Designing an antibody Fv against a PqqD family chaperone

A helix-borne glutamine, flanked by hydrophobic and acidic side chains, marks the site studied here on a lasso peptide biosynthesis PqqD family chaperone from Bacillaceae.

Target sequence: MHSVHNLSVESMINRNLGFFASDMGGEKVLLSIDSGKYYNLGEIGGQIWDLIESKCSVNNLIETLTTEFAIEQDQCEVQVLEFLESLYKEGLIEIHEI

Starting antibody Fv: VH: QVQLQQSGPGLVKPSQTLSLTCTVAGGPILKRGAYWSWIRQPAGKGLEWIGRIDDKGNTNYNPSLKSRVTISVDTSKNQFSLRLSSVTAEDTAVYYCARDTPSFFGNGYSLDVWGKGTTVTVSS VL: AIRMTQSPSSLSASVGDRVTITCQASQDIGDALNWYQQKPGKAPKLLIYVADRLHTGVPSRFSGSGFGTDFTFTISSLQPEDIATYYCQQDYSDPVTFGQGTKLEIK

Co-folded model of the target and the binder:
């Protein structure tokens, strides 16, 4: 498991392979093909998962979320970074620094 | 930053309808995930949730008030409103509007932006 | 409706003291618990959401903990500007309900 202490708004992120995604009651659930583990990302987490289908910057993700959802820029940044760090620790995404 | 600006009369006679309006400044009222909520507080007492409305017009009301409450949104004015019918002295309180915003974590909302409040007195 | 019971109803403490307020839900609400500060004559202000997460701009001396039915709000070192009434609030199910409040005074 790689350290996530370098995650910042300038970081680029992408999904790791090996997960099936399903919508269950408006919430996104992932199934690891290799381990059989389930990950419930919830509604907003599911939207984040969809937005990172292609490699993207955390800044672009934040801009999209603040445009679409009723959340302030600074609060969105804090929550997105924390959420992405948790995904990284579980091996769901990769983080690339510039 | 989103700010909430309250307006409406401070004095209402018994049996009439209380009508308050909350204007959203610094952002559009139609955004996903938000509820627009009304809360009241009688002098020296605690907070009572009245109800809320989402961006699609769906409402949830406190059952104790449900028969008398209407919450609505006017997107052209960037406003949401409270109507409380058949008021009595028991409806005297400070009325707050607030934005209810979802967390990315857990399944919950929090009232992260509040209006300054409108003191409403129900008196002859 | 889910009843939220705060303890104590009021307390008096000195600047620098550690202050603890508890909130008990009448049923399991998971982590769907928020804390608000209301200064005299002002609207409530969100401090803590999802039981233990600090709202942006809130000083780090404030913290929350708990899960299920028992929740705790703490001020690690009381400051003069912390005179207020504090409310817990569940958002687990409608109707949304608040605790009765805890009035905090400075000696």
């Amino acid at each position: 498991m790689h350290s996530v202490h370098n995650l910042s708004v300038e970081s680029m992120i992408n999904r790791n392979l090996g997960f099936f995604a399903s919508d269950m009651g408006g919430e996104k659930v992932l199934l690891s093909i290799d381990s059989g583990k389930y990950y419930n990302l919830g509604e907003i987490g599911g939207q984040i998962w969809d937005l990172i289908e292609s490699k993207c910057s955390v800044n672009n993700l934040i801009e999209t979320l603040t445009t679409e959802f009723a959340i302030e820029q600074d609060q969105c940044e804090v929550q997105v970074l924390e959420f992405l760090e948790s995904l990284y620790k579980e091996g769901l995404i990769e983080i690339h620094e510039i | 930053q989103v700010q909430l600006q309250q307006s409406g009369p401070g004095l209402v006679k018994p049996s009439q309808t209380l009508s308050l309006t909350c204007t959203v400044a610094g952002g559009p009222i139609l955004k996903r995930g938000a509820y627009w909520s009304w809360i009241r507080q009688p002098a020296g007492k605690g907070l009572e949730w009245i109800g809320r409305i989402d961006d699609k017009g769906n409402t949830n009301y406190n059952p104790s008030l449900k028969s008398r409450v209407t919450i609505s949104v006017d997107t052209s004015k960037n406003q949401f409103s409270l109507r409380l019918s058949s008021v009595t002295a028991e409806d005297t309180a400070v009325y707050y509007c607030a934005r209810d915003t979802p967390s990315f974590f857990g399944n919950g909302y929090s009232l992260d932006v509040w209006g300054k409040g409108t003191t409403v007195t129900v008196s002859s | 409706a889910i009843r939220m019971t705060q303890s104590p109803s009021s307390l008096s403490a000195s600047v620098g003291d550690r202050v603890t307020i508890t909130c008990q839900a009448s049923q399991d609400i998971g982590d769907a618990l928020n804390w608000y500060q209301q200064k005299p004559g002002k609207a409530p202000k969100l401090l803590i959401y999802v039981a233990d997460r600090l709202h942006t701009g809130v000083p780090s001396r404030f913290s929350g903990s708990g899960f299920g039915t028992d929740f705790t709000f703490t001020i690690s070192s009381l400051q003069p500007e912390d005179i207020a009434t504090y409310y817990c609030q569940q958002d687990y199910s409608d109707p949304v309900t608040f605790g009765q409040g805890t009035k905090l005074e400075i000696k």

All structures and binding outcomes described here are computed, not measured. Numbering runs sequentially along each chain rather than by an antibody scheme. Antibody residues are marked heavy or light, and all others belong to the target. The starting design is the first lead.

1. What does the framework mutation light Y49L do? Result: The variant ranks lower than the starting design and is set aside. The tyrosine rests against the target glutamine, Q79. With leucine, the antibody cannot be placed reliably on the target, so the need for the larger, hydroxyl-bearing ring can only be inferred.

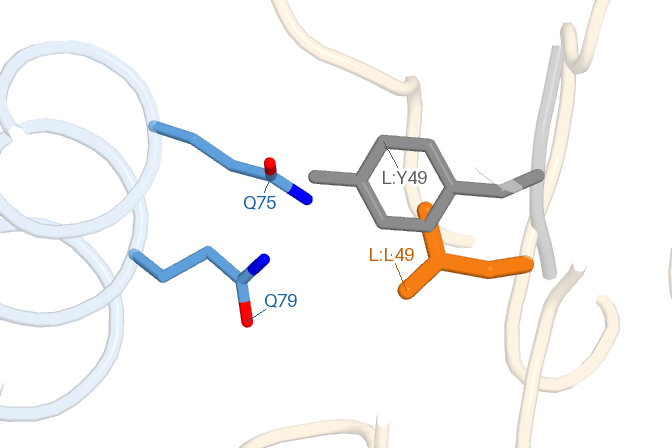
Light Y49L near target Q75 and Q79, with the old side chain in gray, the new one in orange and target residues in blue. Dashes in these pictures mark polar contacts in a single prediction; some don't hold up in repeat predictions, and the text doesn't count them.

2. How does light H55F, in CDR-L2, fare? Result: It ranks higher and becomes the current lead. Both histidine and phenylalanine lie against target Q75. The larger, less polar ring may cover that side chain better, though the unchanged contact does not itself explain the gain.

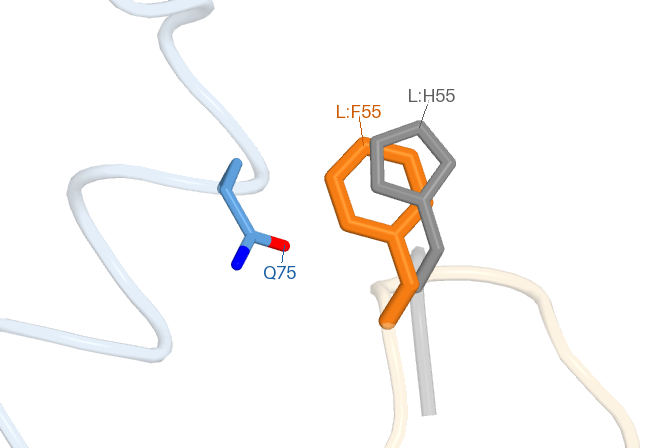
Light H55F beside target Q75.

3. What happens when light Y49D and light F55Y are combined? Result: The pair is predicted to be very damaging, and neither is kept. In the current lead, light Y49 hydrogen-bonds to Q75 and leans on Q79, while light F55 also meets Q75. The variant has no dependable bound structure. Trading a ring for a negative charge near an acidic surface is a plausible cause, but the two mutations cannot be judged separately.

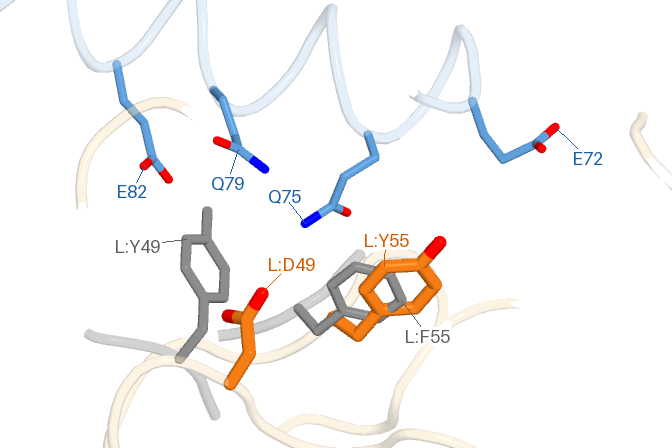
Light Y49D and light F55Y with target E72, Q75, Q79 and E82.

4. What is the effect of heavy N107M, in CDR-H3? Result: This variant is expected to be a weaker binder, so asparagine stays. Its amide donates a hydrogen bond to target E27. Methionine has no such donor and finds no lasting contact, which suggests that a polar group suits this spot better.

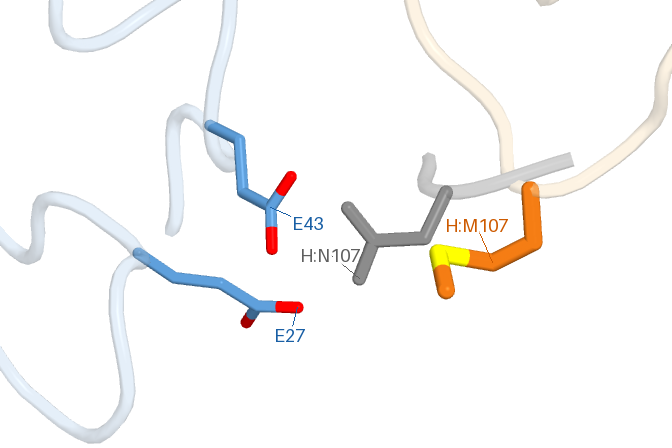
Heavy N107M with target E27 and E43.

5. Where does heavy K31T, in CDR-H1, rank? Result: It ranks far below the current lead and is dropped. Lysine lies along F69 and A70 and hydrogen-bonds to the backbone of T66. Threonine is probably too short to do both jobs, although its complex is too uncertain to show this.

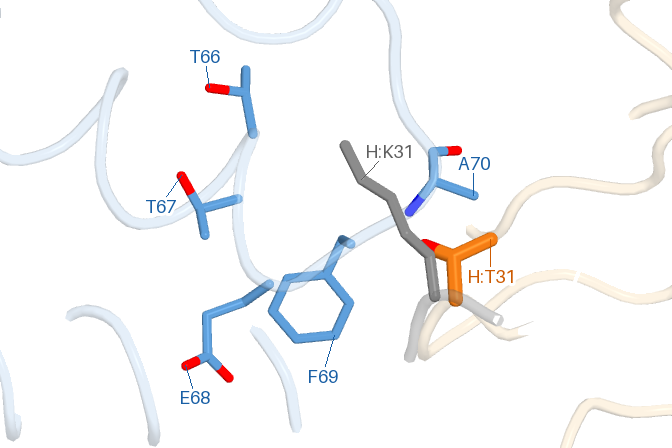
Heavy K31T beside the target stretch from T66 to A70.

6. What follows from heavy F104I, in CDR-H3? Result: The mutation is predicted to be advantageous and is carried forward. Phenylalanine sits in a largely hydrophobic pocket of I44, I48, L65, I71, C76, Q79 and V80. Isoleucine gives up L65, I71 and C76, picks up F83 and keeps the backbone hydrogen bond to Q79. Elsewhere, heavy T101 replaces heavy R99 against A70, and hydrogen bonds form from light Y49 to Q79 and from light T56 to D74. The smaller, branched side chain may let the surrounding interface settle more closely.

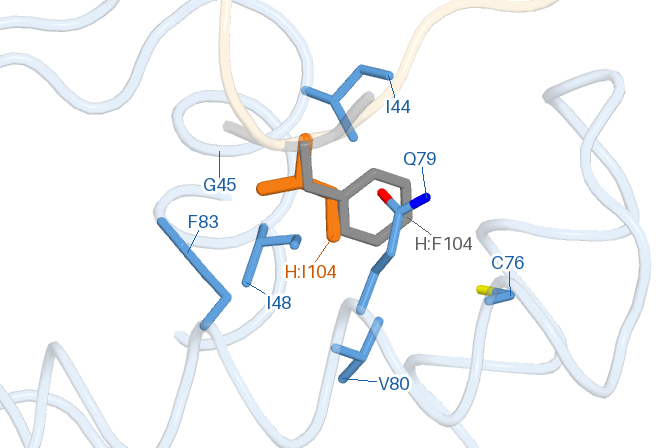
Heavy F104I among target I44, I48, C76, Q79, V80 and F83.

7. How does light R53S, in CDR-L2, compare with the current lead? Result: It ranks worse, and arginine is retained. Arginine forms a salt bridge with E82, whereas the short, neutral serine makes no persistent contact. The hydrogen bond from light Y49 to Q79 also disappears, as does the contact of heavy Q1 with E72. The charge pair likely helps to steady this part of the interface.

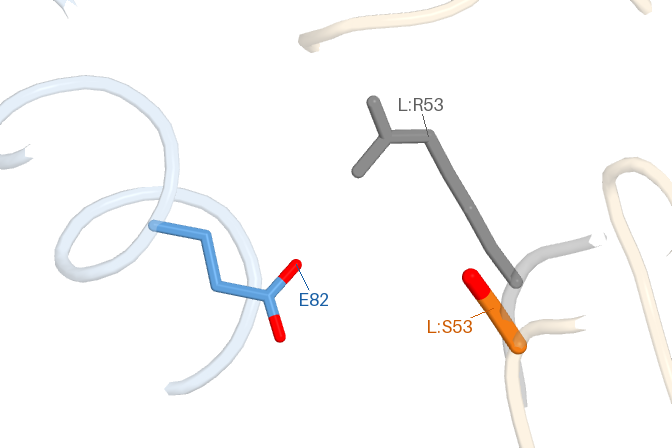
Light R53S with target E82.

8. What does heavy N107D change? Result: The ranking is about the same, and the current lead stands. In this lead the asparagine only grazes E27, so there may be little to lose. Aspartate puts a negative charge near that glutamate, yet no clear penalty follows. Unlike methionine, it preserves a small, polar side chain, which may explain the difference, though the two are tested on different leads.

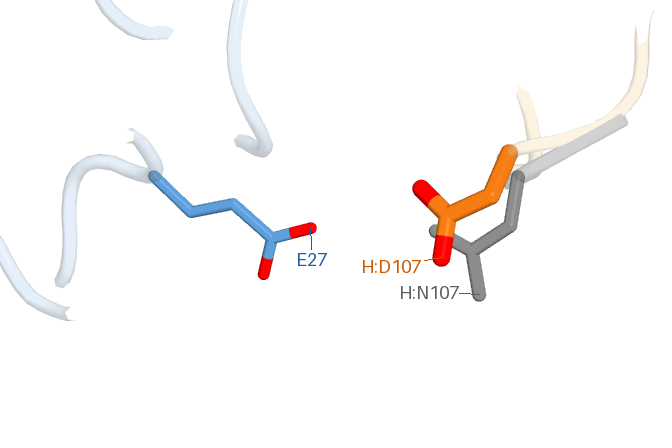
Heavy N107D near target E27.

9. How does the design respond to heavy A34L, in CDR-H1? Result: The variant is expected to be a much weaker binder and is discarded. Alanine just brushes A70, and with leucine no trustworthy binding arrangement emerges. There may simply be no room for a larger side chain.

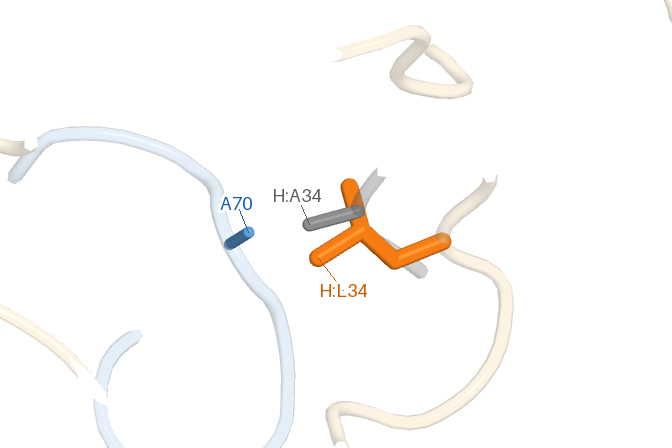
Heavy A34L next to target A70.

10. What comes of heavy P102L, in CDR-H3? Result: This variant ranks far higher and takes over as the current lead. Proline touches I44, while leucine reaches both I44 and E43. Heavy R99 also gains a hydrogen bond to the backbone of A70. Leucine probably buries more nonpolar surface, and removing the proline ring may free the loop to adjust.

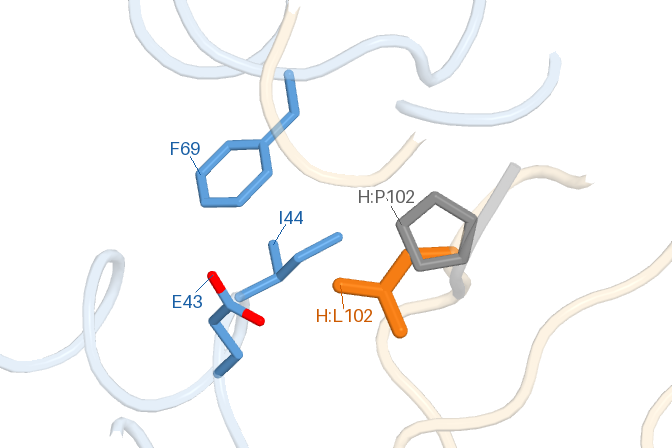
Heavy P102L with target E43, I44 and F69.

11. Where does heavy K56N, in CDR-H2, leave the design? Result: The mutation is predicted to be tolerated, with no clear change in rank, and the current lead stays as it is. Neither lysine nor asparagine holds a stable contact with the target, which fits the neutral outcome.

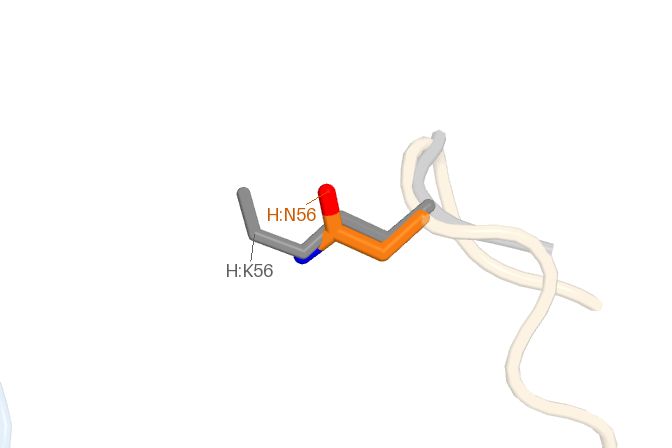
Heavy K56N, with no target residue close enough to be drawn.

12. How does light Y49W perform? Result: It ranks far worse, so tyrosine remains. Tryptophan still lies against Q75 and Q79 but loses the hydrogen bonds that tyrosine makes to both. Heavy R99 also loses its bond to the A70 backbone and its packing against E72, and heavy T101 leaves A70. Together with the leucine and aspartate variants, this suggests that the position needs both the shape and the hydroxyl of tyrosine.

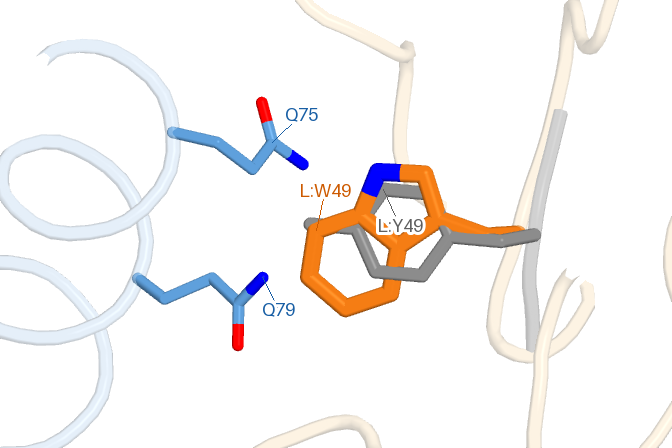
Light Y49W beside target Q75 and Q79.

13. What happens with heavy G33P, in CDR-H1? Result: Proline is predicted to be highly damaging and is not adopted. Glycine makes only glancing contact with F69 and A70, and the variant's position on the target is unresolved. Proline restricts the backbone, so it may distort the loop that presents heavy K31 and heavy R32.

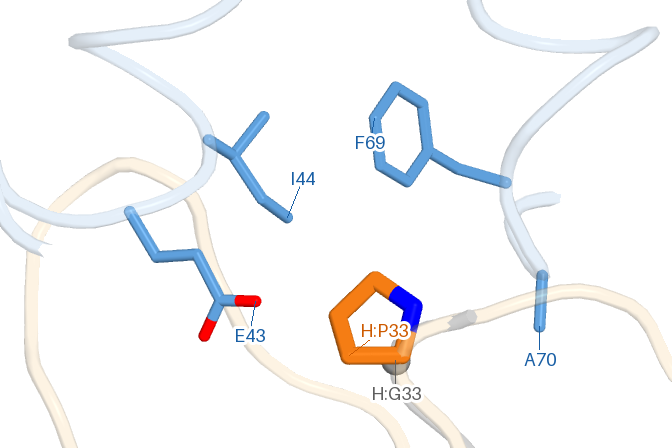
Heavy G33P with target E43, I44, F69 and A70.

14. What is the outcome of heavy R32Y, in the same loop? Result: The variant ranks much lower and is rejected. Arginine forms salt bridges with E43 and E68, rests on E68 and F69, and pairs its backbone with those of E68 and A70. Tyrosine keeps the F69 and A70 contacts and both touches and hydrogen-bonds to E43, but loses the salt bridges and the backbone bond to E68. Heavy K31 gains contact with E68, while heavy R99 loses its A70 bond and E72 packing, and light T56 its bond to D74. A neutral ring appears to be a poor substitute for a positive charge between these glutamates.

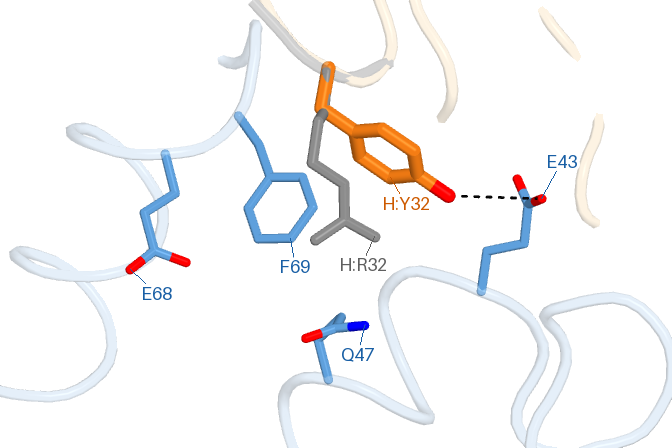
Heavy R32Y among target E43, Q47, E68 and F69.

15. How do heavy K56N and heavy F105I fare together? Result: The variant is expected to be a stronger binder, and both mutations enter the current lead. Heavy position 56 still has no steady partner. In CDR-H3, isoleucine keeps phenylalanine's contacts with Q79, E82 and F83, and its backbone adds a hydrogen bond to Q79. Heavy I104 now reaches I71, and heavy N107 meets G42. Since heavy K56N alone is neutral on the same lead, heavy F105I probably supplies the gain, perhaps by letting the loop approach the helix more closely.

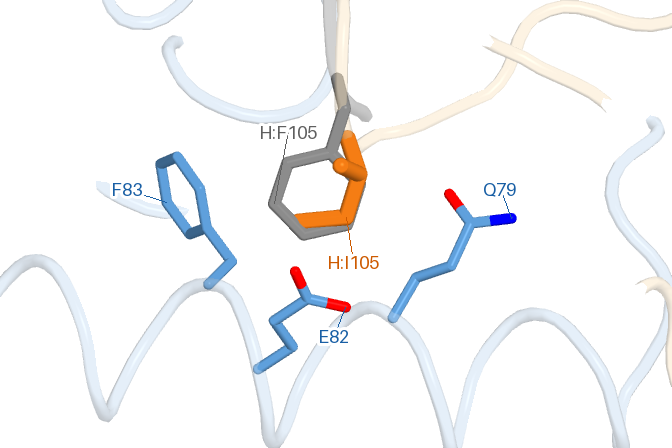
Heavy F105I with target Q79, E82 and F83.

16. What do heavy L111M, in CDR-H3, and light V96L, in CDR-L3, do as a pair? Result: The variant ranks about level with the current lead, and neither mutation is taken up. Both exchange one hydrophobic side chain for another, and neither position engages the target consistently before or after.

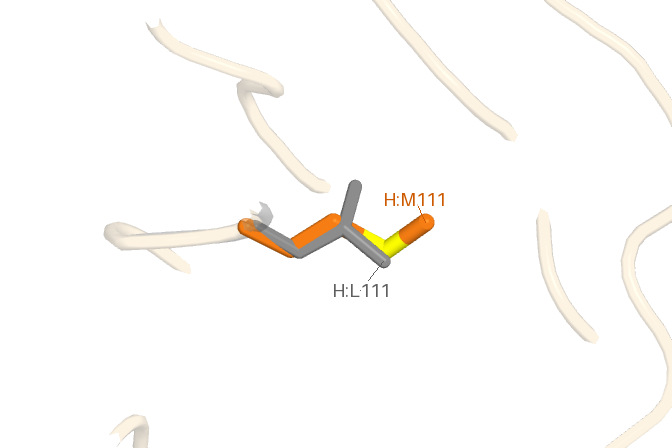
Heavy L111M, with no target residue near enough to be shown.

The best design overall is variant 15, which carries light H55F with heavy K56N, P102L, F104I and F105I. It ranks far higher than the start, and its interface is predicted with confidence.

Final sequence: VH: QVQLQQSGPGLVKPSQTLSLTCTVAGGPILKRGAYWSWIRQPAGKGLEWIGRIDDNGNTNYNPSLKSRVTISVDTSKNQFSLRLSSVTAEDTAVYYCARDTLSIIGNGYSLDVWGKGTTVTVSS VL: AIRMTQSPSSLSASVGDRVTITCQASQDIGDALNWYQQKPGKAPKLLIYVADRLFTGVPSRFSGSGFGTDFTFTISSLQPEDIATYYCQQDYSDPVTFGQGTKLEIK

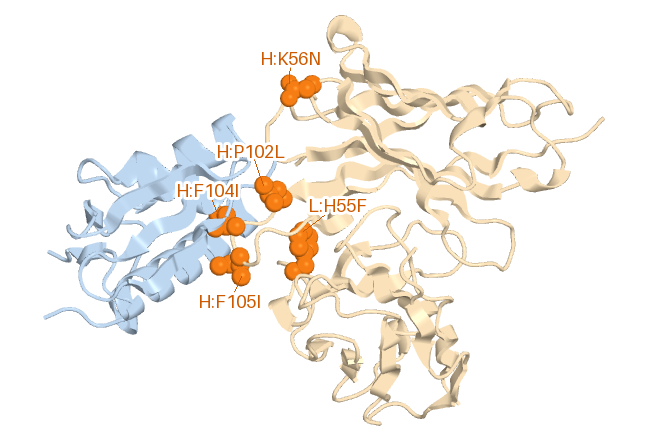
The whole final complex, with the target in pale blue, the antibody in pale orange and side chains that differ from the start as orange spheres.

For this target, the predictions favor branched aliphatic side chains in CDR-H3. Heavy L102 covers E43 and I44, heavy I104 occupies the pocket lined by I44, I48, I71, V80 and F83, and heavy I105 lies against E82 and F83. Target Q79 ties the two chains together, hydrogen-bonding to the backbones of both isoleucines and to light Y49. Nearby, phenylalanine is preferred to histidine at light 55, against Q75.

Around this core, the predictions favor long, positively charged side chains: heavy R32 for E43 and E68, light R53 for E82, and heavy K31 for the T66 backbone. Heavy R99 pairs with E72 and light T56 hydrogen-bonds to D74 and Q75, though no variant tests either directly. A small polar residue suits heavy 107.

The changes to avoid, by these predictions, are replacing light Y49, removing the basic side chains that contact the target, putting methionine at heavy 107, and stiffening or crowding CDR-H1 with proline at heavy 33 or a bulky residue at heavy 34.